# Fitting a minibinder to an Odoribacter laneus acyltransferase

The site on this acyltransferase from Odoribacter laneus posed two chemical problems at once. A helix displayed aliphatic and aromatic side chains, which are costly to leave in water, while the neighboring strands and loops carried polar and basic groups, which are costly to bury without hydrogen-bond partners. The starting minibinder spanned both surfaces with 63 residues, arranged as two helices and a long connecting loop. All structures and binding outcomes described here were computed, not measured.

Target sequence, possibly one domain of the enzyme: MKKFLKKIINSFIKWHYRECVTFIGENHKLYYSTKIHKTQDSEIVLHSNTRIHGLISCRFGGKVEMGPWSQLGPGSKILCSNSVSVGAYTAIAQNVTICDNNNHPVDPEFRRKMRLTPEGHEMRSWHYAENKPIVIGENVWVGENVRICKGVTIGDNSVIGACSVVTKDVPSNAIAAGNPARIVKTDIHLRKY

Starting binder: SSEEEALEEAILELFRPLKRAANEDHEEYKREHGGPNASLWVNSGADATDEEMRALARRLMRQ

The predicted pose of the binder on its target:
Amino acid sequence: MKKFLKKIINSFIKWHYRECVTFIGENHKLYYSTKIHKTQDSEIVLHSNTRIHGLISCRFGGKVEMGPWSQLGPGSKILCSNSVSVGAYTAIAQNVTICDNNNHPVDPEFRRKMRLTPEGHEMRSWHYAENKPIVIGENVWVGENVRICKGVTIGDNSVIGACSVVTKDVPSNAIAAGNPARIVKTDIHLRKY
Amino acid sequence: SSEEEALEEAILELFRPLKRAANEDHEEYKREHGGPNASLWVNSGADATDEEMRALARRLMRQ
């Protein structure tokens, strides 16, 4: 009974988002908590065996792609205006924010103009914020409460420590942690466990 | 059969609150982020009819 109910819920959620998501392959797992929003010119692609507990928002012609067996944990969000790609087997834990833009422009005069503009006006949207693609490689472990900033590439097999703020690229096979994140360890693929 | 009709109705009763919750979330999201451009957001299954949901329920029963 419980497995049947979960299957029904998953099937309805997938069906509900069928115009938002390009589903490739099979066994996509969506949940009651899953929230997906996109503009008509944007693209969200989920490959086989992906698990999406959190939020994916994609606008202004952006593209989000989740590789096979990757996961977006509870309370986590992908906020895309350009491009966010996540490689196969990558686990994104809870309450992570992956955002490929600045939300607001850095220019002080432009920000002042935005504050004077009515709420909901086009000028107050993500469209005017700087954006750069984010690439998260394969078999990456992103710890809880991490923020990944615009333009960051995280190499394969790397680990991002909990509560980190990643503002620069992380090489493959590394552990990065802190705010801002720094490389703490390298060559983790050579360690015995 | 009456057993199949009862299962179909039970599945539909599961769908209705799911649809309501998803629609409420989408409308809230559009209010916070859509503004004058709210029509550019994809509504997905927001306008699904009972007949469309019933068709989904029937497909799931065949699996």
């Amino acid at each position: 009974m419980k497995k049947f109910l979960k299957k029904i819920i998953n099937s309805f959620i997938k069906w509900h988002y069928r115009e938002c998501v390009t589903f490739i392959g099979e066994n996509h797992k969506l949940y009651y908590s899953t929230k997906i929003h996109k503009t008509q010119d944007s693209e969200i692609v989920l490959h086989s065996n992906t698990r999406i507990h959190g939020l994916i928002s994609c606008r202004f012609g952006g593209k989000v792609e989740m590789g096979p067996w990757s996961q977006l944990g509870p309370g986590s969000k992908i906020l895309c205006s350009n491009s966010v790609s996540v490689g196969a087997y990558t686990a994104i834990a809870q309450n992570v924010t992956i955002c490929d833009n600045n939300n607001h422009p850095v220019d002080p005069e432009f920000r002042r103009k935005m504050r004077l503009t009515p709420e909901g006006h086009e000028m107050r949207s993500w469209h005017y914020a700087e954006n750069k693609p984010i690439v998260i490689g394969e078999n990456v472990w992103v710890g809880e409460n991490v923020r990944i900033c615009k333009g960051v590439t995280i190499g394969d097999n790397s680990v991002i420590g909990a509560c980190s703020v990643v503002t620069k690229d992380v090489p493959s096979n590394a552990i990065a942690a802190g705010n801002p994140a720094r490389i703490v360890k390298t060559d983790i693929h050579l360690r015995k466990y | 059969s009456s057993e199949e009709e009862a299962l179909e109705e039970a599945i539909l009763e599961l769908f209705r609150p799911l649809k309501r919750a998803a629609n409420e979330d989408h409308e809230e999201y559009k209010r916070e982020h859509g503004g004058p451009n709210a029509s550019l957001w994809v509504n997905s299954g927001a306008d699904a009819t009972d007949e469309e949901m019933r068709a989904l329920a029937r497909r799931l029963m065949r699996q």

A script made each design by replacing residues in the parent, meaning the best binder so far. Replacements were carried forward only when predicted binding improved. Below, target residues are always identified as such, and all others belong to the binder.

## 1. F15G and L60V

Phe15, in the first helix, rested against target Ile8 and Phe12, while Leu60, in the second, touched target Ile8 and Ser11. Against the parent, F15G/L60V was predicted to bind far worse. No reliable bound arrangement emerged. Both replacements removed nonpolar surface, and glycine also destabilizes helices, so either could have contributed.

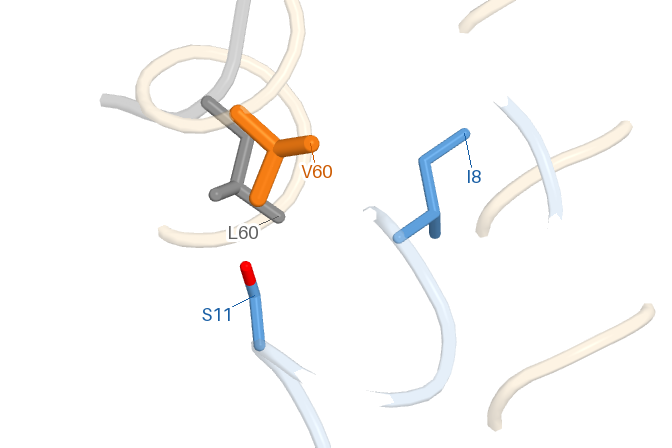
L60V beside target Ile8 and Ser11, with the old side chain in gray, the new one in orange and target residues in blue. These views use one predicted model apiece and draw its polar contacts as dashes; the discussion ignores those that don't recur across predictions.

## 2. A22P and D25E

In the first helix, Ala22 touched target His16, and Asp25 lay against target Lys35 while hydrogen bonding to target His37. In the A22P/D25E variant, the predicted interaction was greatly weakened. The binder could not be placed with confidence. Proline, lacking an amide hydrogen, may have disrupted the helix, although its effect was not separated from that of the longer acid.

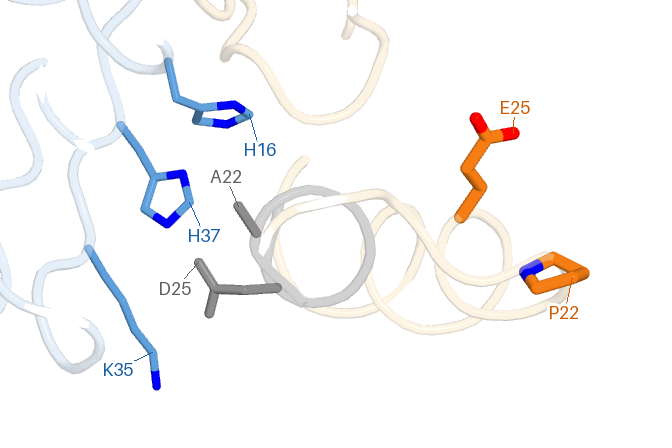
A22P and D25E laid onto the parent's pose, near target His16, Lys35 and His37.

## 3. W41Y

Trp41, in the loop, nestled against target His37, Lys38, Thr39 and Arg59. With W41Y made, recognition of the target was expected to deteriorate. Tyrosine still touched target Lys38 and Thr39 and hydrogen bonded to target Arg59, but target His37 lost both the ring contact and its bond with His26. Ser44 gained a bond to the backbone of target Glu19. The broad indole probably supplied packing that these new polar contacts could not replace.

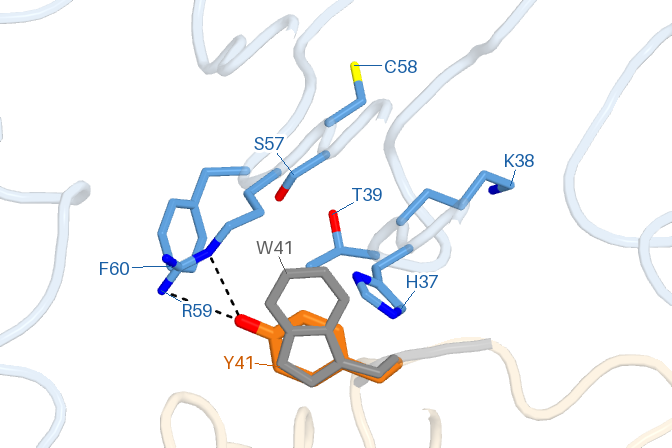
W41Y among target His37, Lys38, Thr39 and Arg59.

## 4. D25T

This replacement changed only Asp25, the neighbor of target Lys35 and His37. Relative to the parent, D25T had worse computed binding. Threonine stayed against target Lys35 but made no hydrogen bond to target His37. Losing that bond, or the negative charge beside a lysine, was the likely cost.

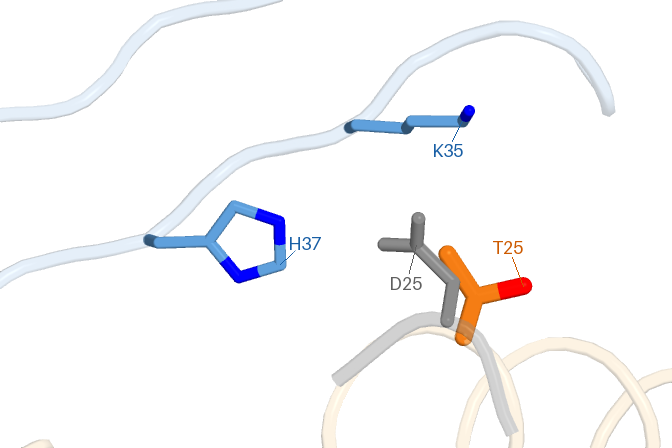
D25T beside target Lys35 and His37.

## 5. D25N and Y29L

Asp25 changed together with Tyr29, one helical turn along, which leaned on target His37 and hydrogen bonded to target Ser57. In the D25N/Y29L variant, the modelled interaction was weakened. Both new residues touched target Lys35, and leucine also met target His37, but neither retained its predecessor's hydrogen bond. His26 lost its bond to target His37, and Met53 left target Trp15. As in design 4, removing the carboxylate may have mattered, though leucine could have shared responsibility.

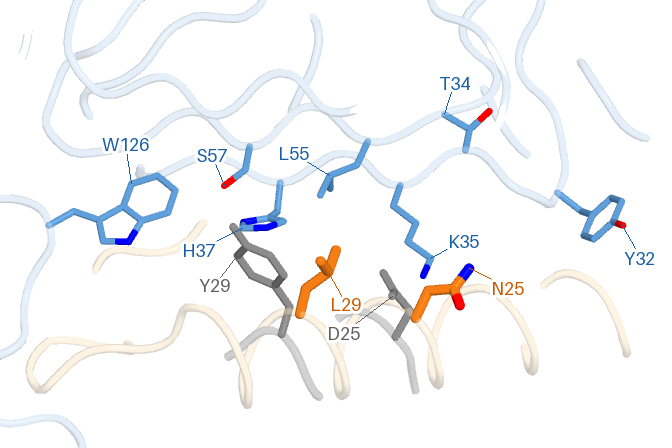
D25N and Y29L with target Lys35, His37, Ser57 and their neighbors.

## 6. A21S and Y29M

Ala21, in the first helix, had no persistent target contact, whereas Tyr29 engaged target His37 and Ser57. With A21S and Y29M made, recognition was expected to continue essentially unaltered. Serine grazed target Tyr32 and Lys35, and methionine kept the packing against target His37. His26 and Gly45 lost hydrogen bonds, but Gly35 gained a backbone bond to target Gly120, and His33 settled against target Arg59. The tyrosine hydroxyl thus seemed dispensable here, perhaps because other contacts compensated.

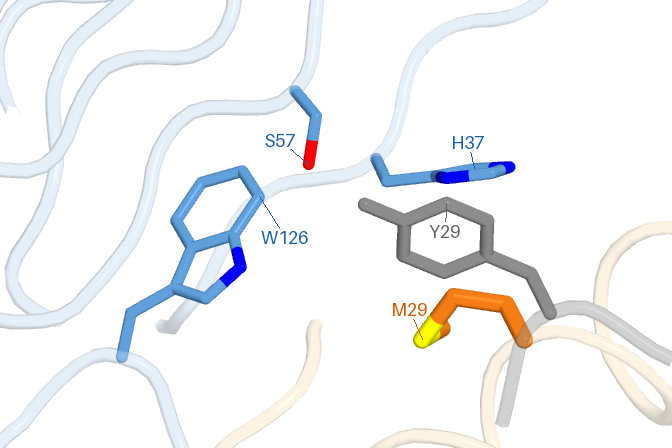
Y29M near target His37, Ser57 and Trp126.

## 7. F15L and E52Y

Phe15 covered target Ile8 and Phe12, and Glu52, in the second helix, lay against target Trp15. Compared with the parent, F15L/E52Y was predicted to bind far worse. There was no dependable pose from which to read contacts. Leucine may have filled the phenylalanine's space poorly, or tyrosine may have crowded the target tryptophan.

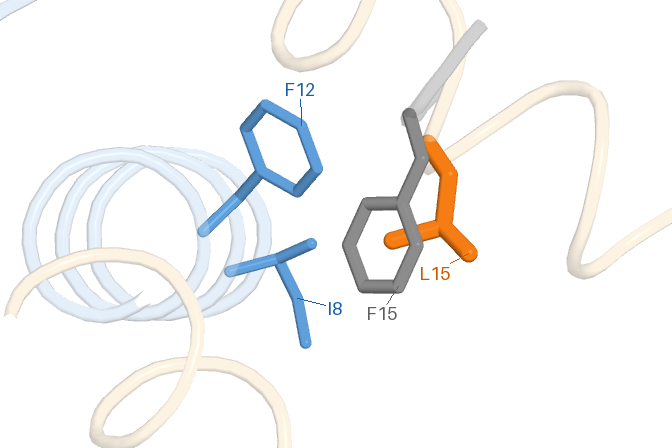
F15L laid onto the parent's pose, beside target Ile8 and Phe12.

## 8. E52D and L60F

Both replacements fell in the second helix, where Glu52 touched target Trp15 and Leu60 touched target Ile8 and Ser11. In the E52D/L60F variant, the predicted interaction was roughly preserved. Both positions kept their partners, and Phe60 additionally reached target Phe4 and Lys7, while His26 and Gly45 lost hydrogen bonds. There appeared to be room for a ring at position 60, but the pair brought no net benefit.

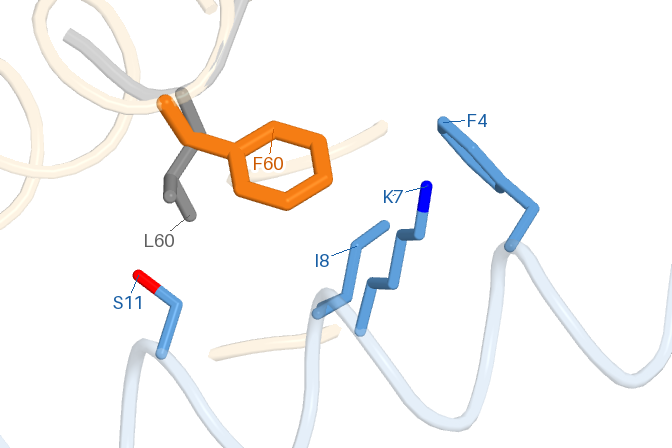
L60F with target Phe4, Lys7, Ile8 and Ser11.

## 9. F15Y and P36S

Phe15 sat against target Ile8 and Phe12, and Pro36, in the loop, against target Gly120. With F15Y and P36S in place, recognition was predicted to deteriorate. Tyr15 kept target Phe12 but traded target Ile8 for target Trp15 and His16, hydrogen bonding to the latter. Ile11 and Leu14 gained contacts, Leu18 and Lys19 left target Phe12, and Ser36 found no lasting partner. The hydroxyl may have shifted the first helix, or losing proline may have loosened the loop.

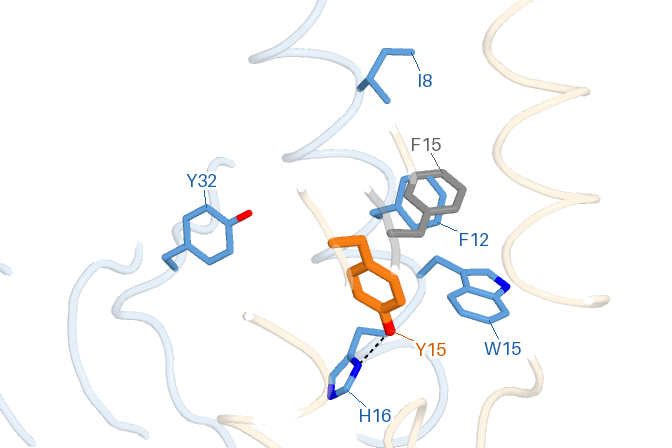
F15Y among target Ile8, Phe12, Trp15, His16 and Tyr32.

## 10. L14Q and L56D

Leu14, in the first helix, touched target Leu5, and Leu56, in the second, met target Phe12 and Trp15. Against the parent, L14Q/L56D had far worse computed binding. Its placement on the target was uncertain. Both replacements put polar groups against nonpolar surface, and burying aspartate beside aromatic rings would plausibly have been especially costly.

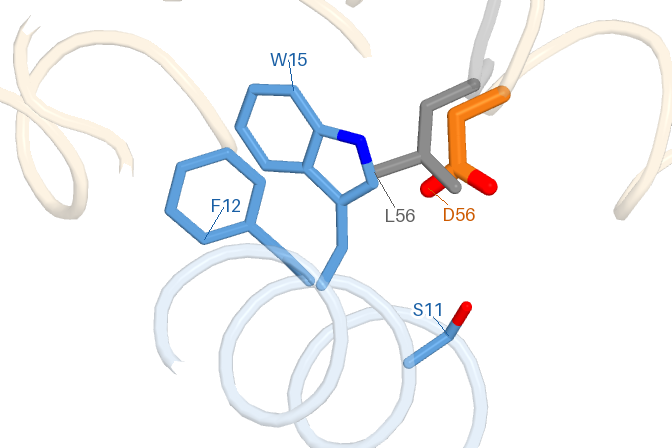
L56D beside target Ser11, Phe12 and Trp15.

## 11. R59V

The binder's Arg59, in the second helix, only brushed target Trp15. In the R59V variant, the predicted interaction was weakened. Valine made no consistent contact, and His26 lost its bond to target His37. Since that bond also vanished without penalty in designs 6 and 8, the contacts did not explain the result.

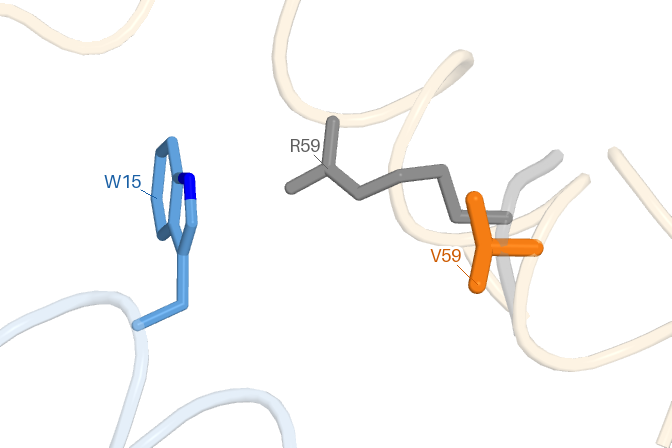
The binder's R59V replacement near target Trp15.

## 12. E52Q and L56F

Glu52 and Leu56 both bordered target Trp15, and the leucine also touched target Phe12. With E52Q and L56F made, recognition was expected to remain about the same. Phe56 kept both aromatic partners and added target Ser11, whereas Gln52 only skimmed target Trp15. Ser44 gained bonds to the backbone of target Arg18 and Glu19, but Leu60 left target Ile8. Gains and losses may have cancelled.

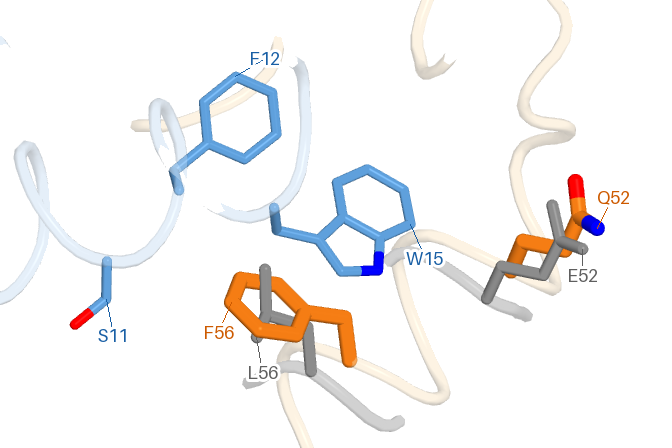
E52Q and L56F with target Ser11, Phe12 and Trp15.

## 13. E28R and E52D

Glu28, in the first helix, had no regular partner on the target, while Glu52 adjoined target Trp15. Compared with the parent, E28R/E52D was predicted to bind better, and it became the new parent. Arg28 likewise lacked a partner, Asp52 stayed against target Trp15, and His26 and Gly45 lost hydrogen bonds, so the contacts offered no explanation. E52D had appeared in design 8 without a net gain, hinting at a role for the charge reversal at position 28, but neither replacement was tested alone.

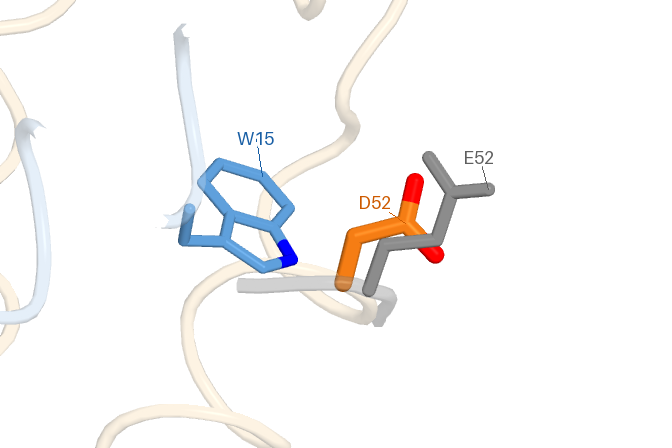
E52D beside target Trp15.

## 14. F15Y and P36H

In the new parent, Phe15 still met target Ile8 and Phe12, while Pro36 lay against target His121 and Glu122. In the F15Y/P36H variant, the computed interaction was weakened. His36 hydrogen bonded to the backbone of target Gly120, and His26 regained its bond, but Tyr15 again exchanged target Ile8 for target Trp15. Leu14 left target Leu5, and Met53 left target Phe12. The repeated shift suggested a poorly accommodated hydroxyl, although both designs containing Tyr15 also lacked Pro36.

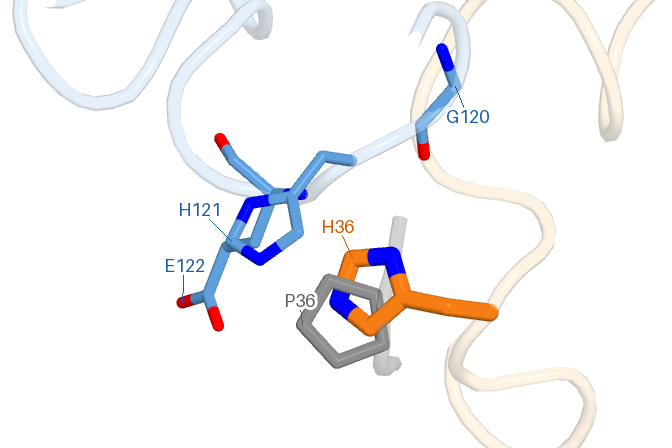
P36H near target Gly120, His121 and Glu122.

## 15. Y29Q and V42S

Tyr29 engaged target His37 and Ser57. Val42, in the loop, fitted among target Glu19, Cys20, Lys38 and Gln40, pairing its backbone with that of the lysine. With Y29Q and V42S made, recognition was expected to decline. Gln29 retained only target His37. Ser42 kept the backbone pairing and added a hydrogen bond to target Lys38, but lost its other neighbors, and Ser44 and Met53 also shed contacts. Serine probably filled the valine's niche poorly, though glutamine may have contributed.

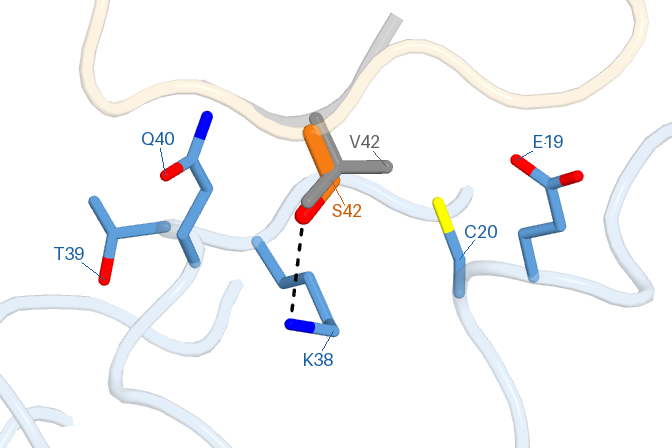
V42S among target Glu19, Cys20, Lys38, Thr39 and Gln40.

## 16. A22L and S39P

Ala22 touched target His16, and the backbone of Ser39, in the loop, hydrogen bonded to target Gln40. Relative to the parent, A22L/S39P had better predicted binding, and both replacements were carried forward. Leu22 lay against target His16, while Pro39 made only glancing contact with target Gln40. His26 re-engaged target His37, and Ile11 left target Ile8. Leucine may have covered the histidine more fully, and proline may have stiffened the loop, but their contributions could not be separated.

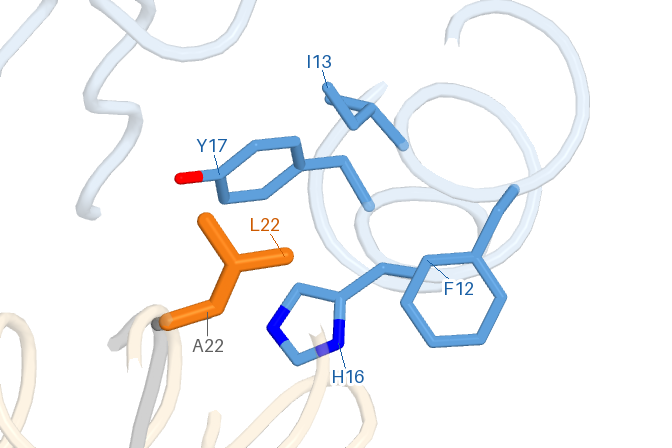
A22L with target Phe12, Ile13, His16 and Tyr17.

## 17. N23L

Asn23, next to the new leucine in the first helix, scarcely reached target His16. In the N23L variant, the predicted interaction was strengthened, and this design became the parent. Leu23 joined Leu22 against target His16, Ile11 returned to target Ile8, and the Gly45 backbone bonded to target Glu19. Here the gain belonged to one replacement, probably because leucine both covered the imidazole ring and suited a helix better than asparagine.

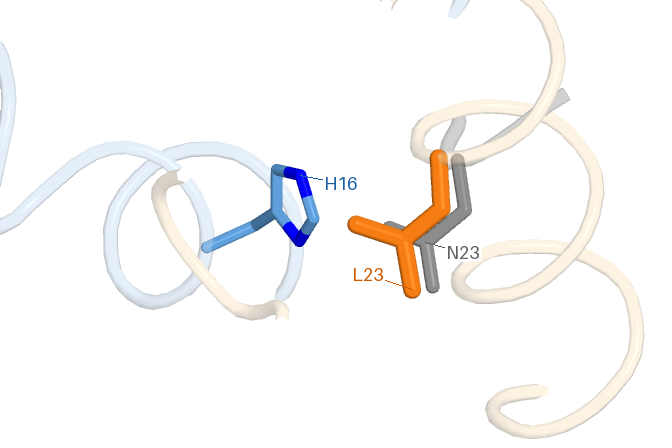
N23L beside target His16.

## 18. L40F and M53S

Leu40, in the loop, touched target Gln40 and paired with its backbone, while Met53, in the second helix, rested on target Phe12 and Trp15. With L40F and M53S made, recognition was predicted to deteriorate sharply. Phe40 kept the backbone bond and moved its packing to target Thr39, but Ser53 had no sustained contact. Leu18 and Leu22 gained neighbors, whereas Tyr29 and Pro39 lost packing. Withdrawing methionine from the aromatic pair was a likely cause, although phenylalanine may also have disturbed the loop.

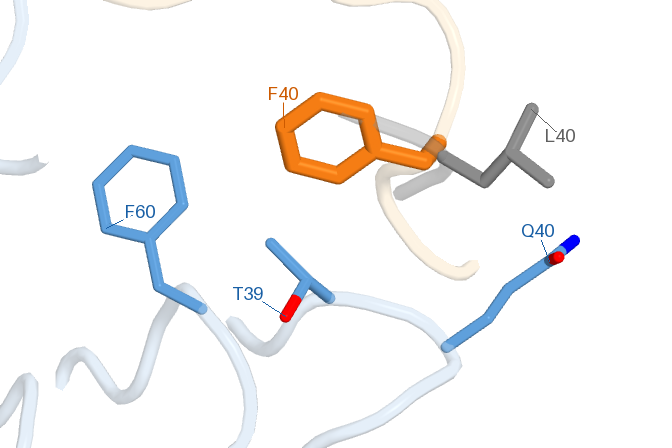
L40F near target Thr39, Gln40 and Phe60.

## What the predictions favored

Design 17 was the best overall. It carried A22L, N23L, E28R, S39P and E52D, and was predicted to bind far better than the starting binder, with a confidently modelled interface.

Final binder: SSEEEALEEAILELFRPLKRALLEDHERYKREHGGPNAPLWVNSGADATDEDMRALARRLMRQ

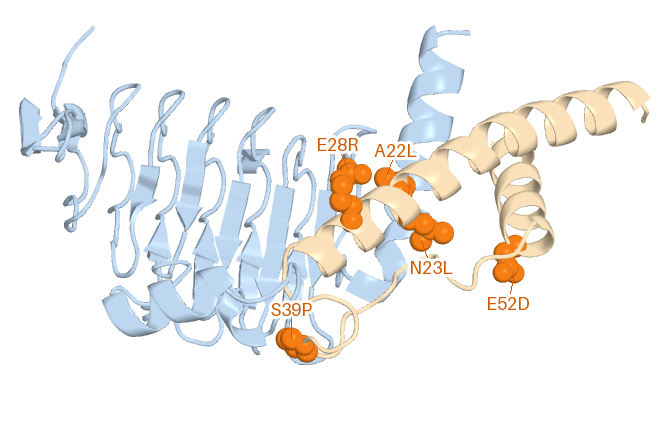
The final complex, with the target in pale blue, the binder in pale orange and side chains that differ from the start as orange spheres.

Along the target helix, the predictions favored nonpolar cover. Phe15, Met53, Leu56 and Leu60 enclosed the patch formed by target Ile8, Phe12 and Trp15, while Leu22 and Leu23 covered target His16. Phenylalanine was tolerated at positions 56 and 60 in the pairs tried.

On the polar side, they favored aspartate at position 25 beside target Lys35, a broad tryptophan ring at 41 and a compact nonpolar valine at 42, with the loop backbone paired to target Lys38 and Gln40. Position 29 accepted tyrosine or, alongside A21S, methionine against target His37.

The predictions disfavored proline within the first helix, small or polar residues in the hydrophobic patch, and replacement of Phe15 or Pro36, although these lessons came from paired changes. Valine in place of the binder's Arg59 was unfavorable on its own. Overall, they favored preserving close nonpolar packing and avoiding its exchange for new hydrogen bonds.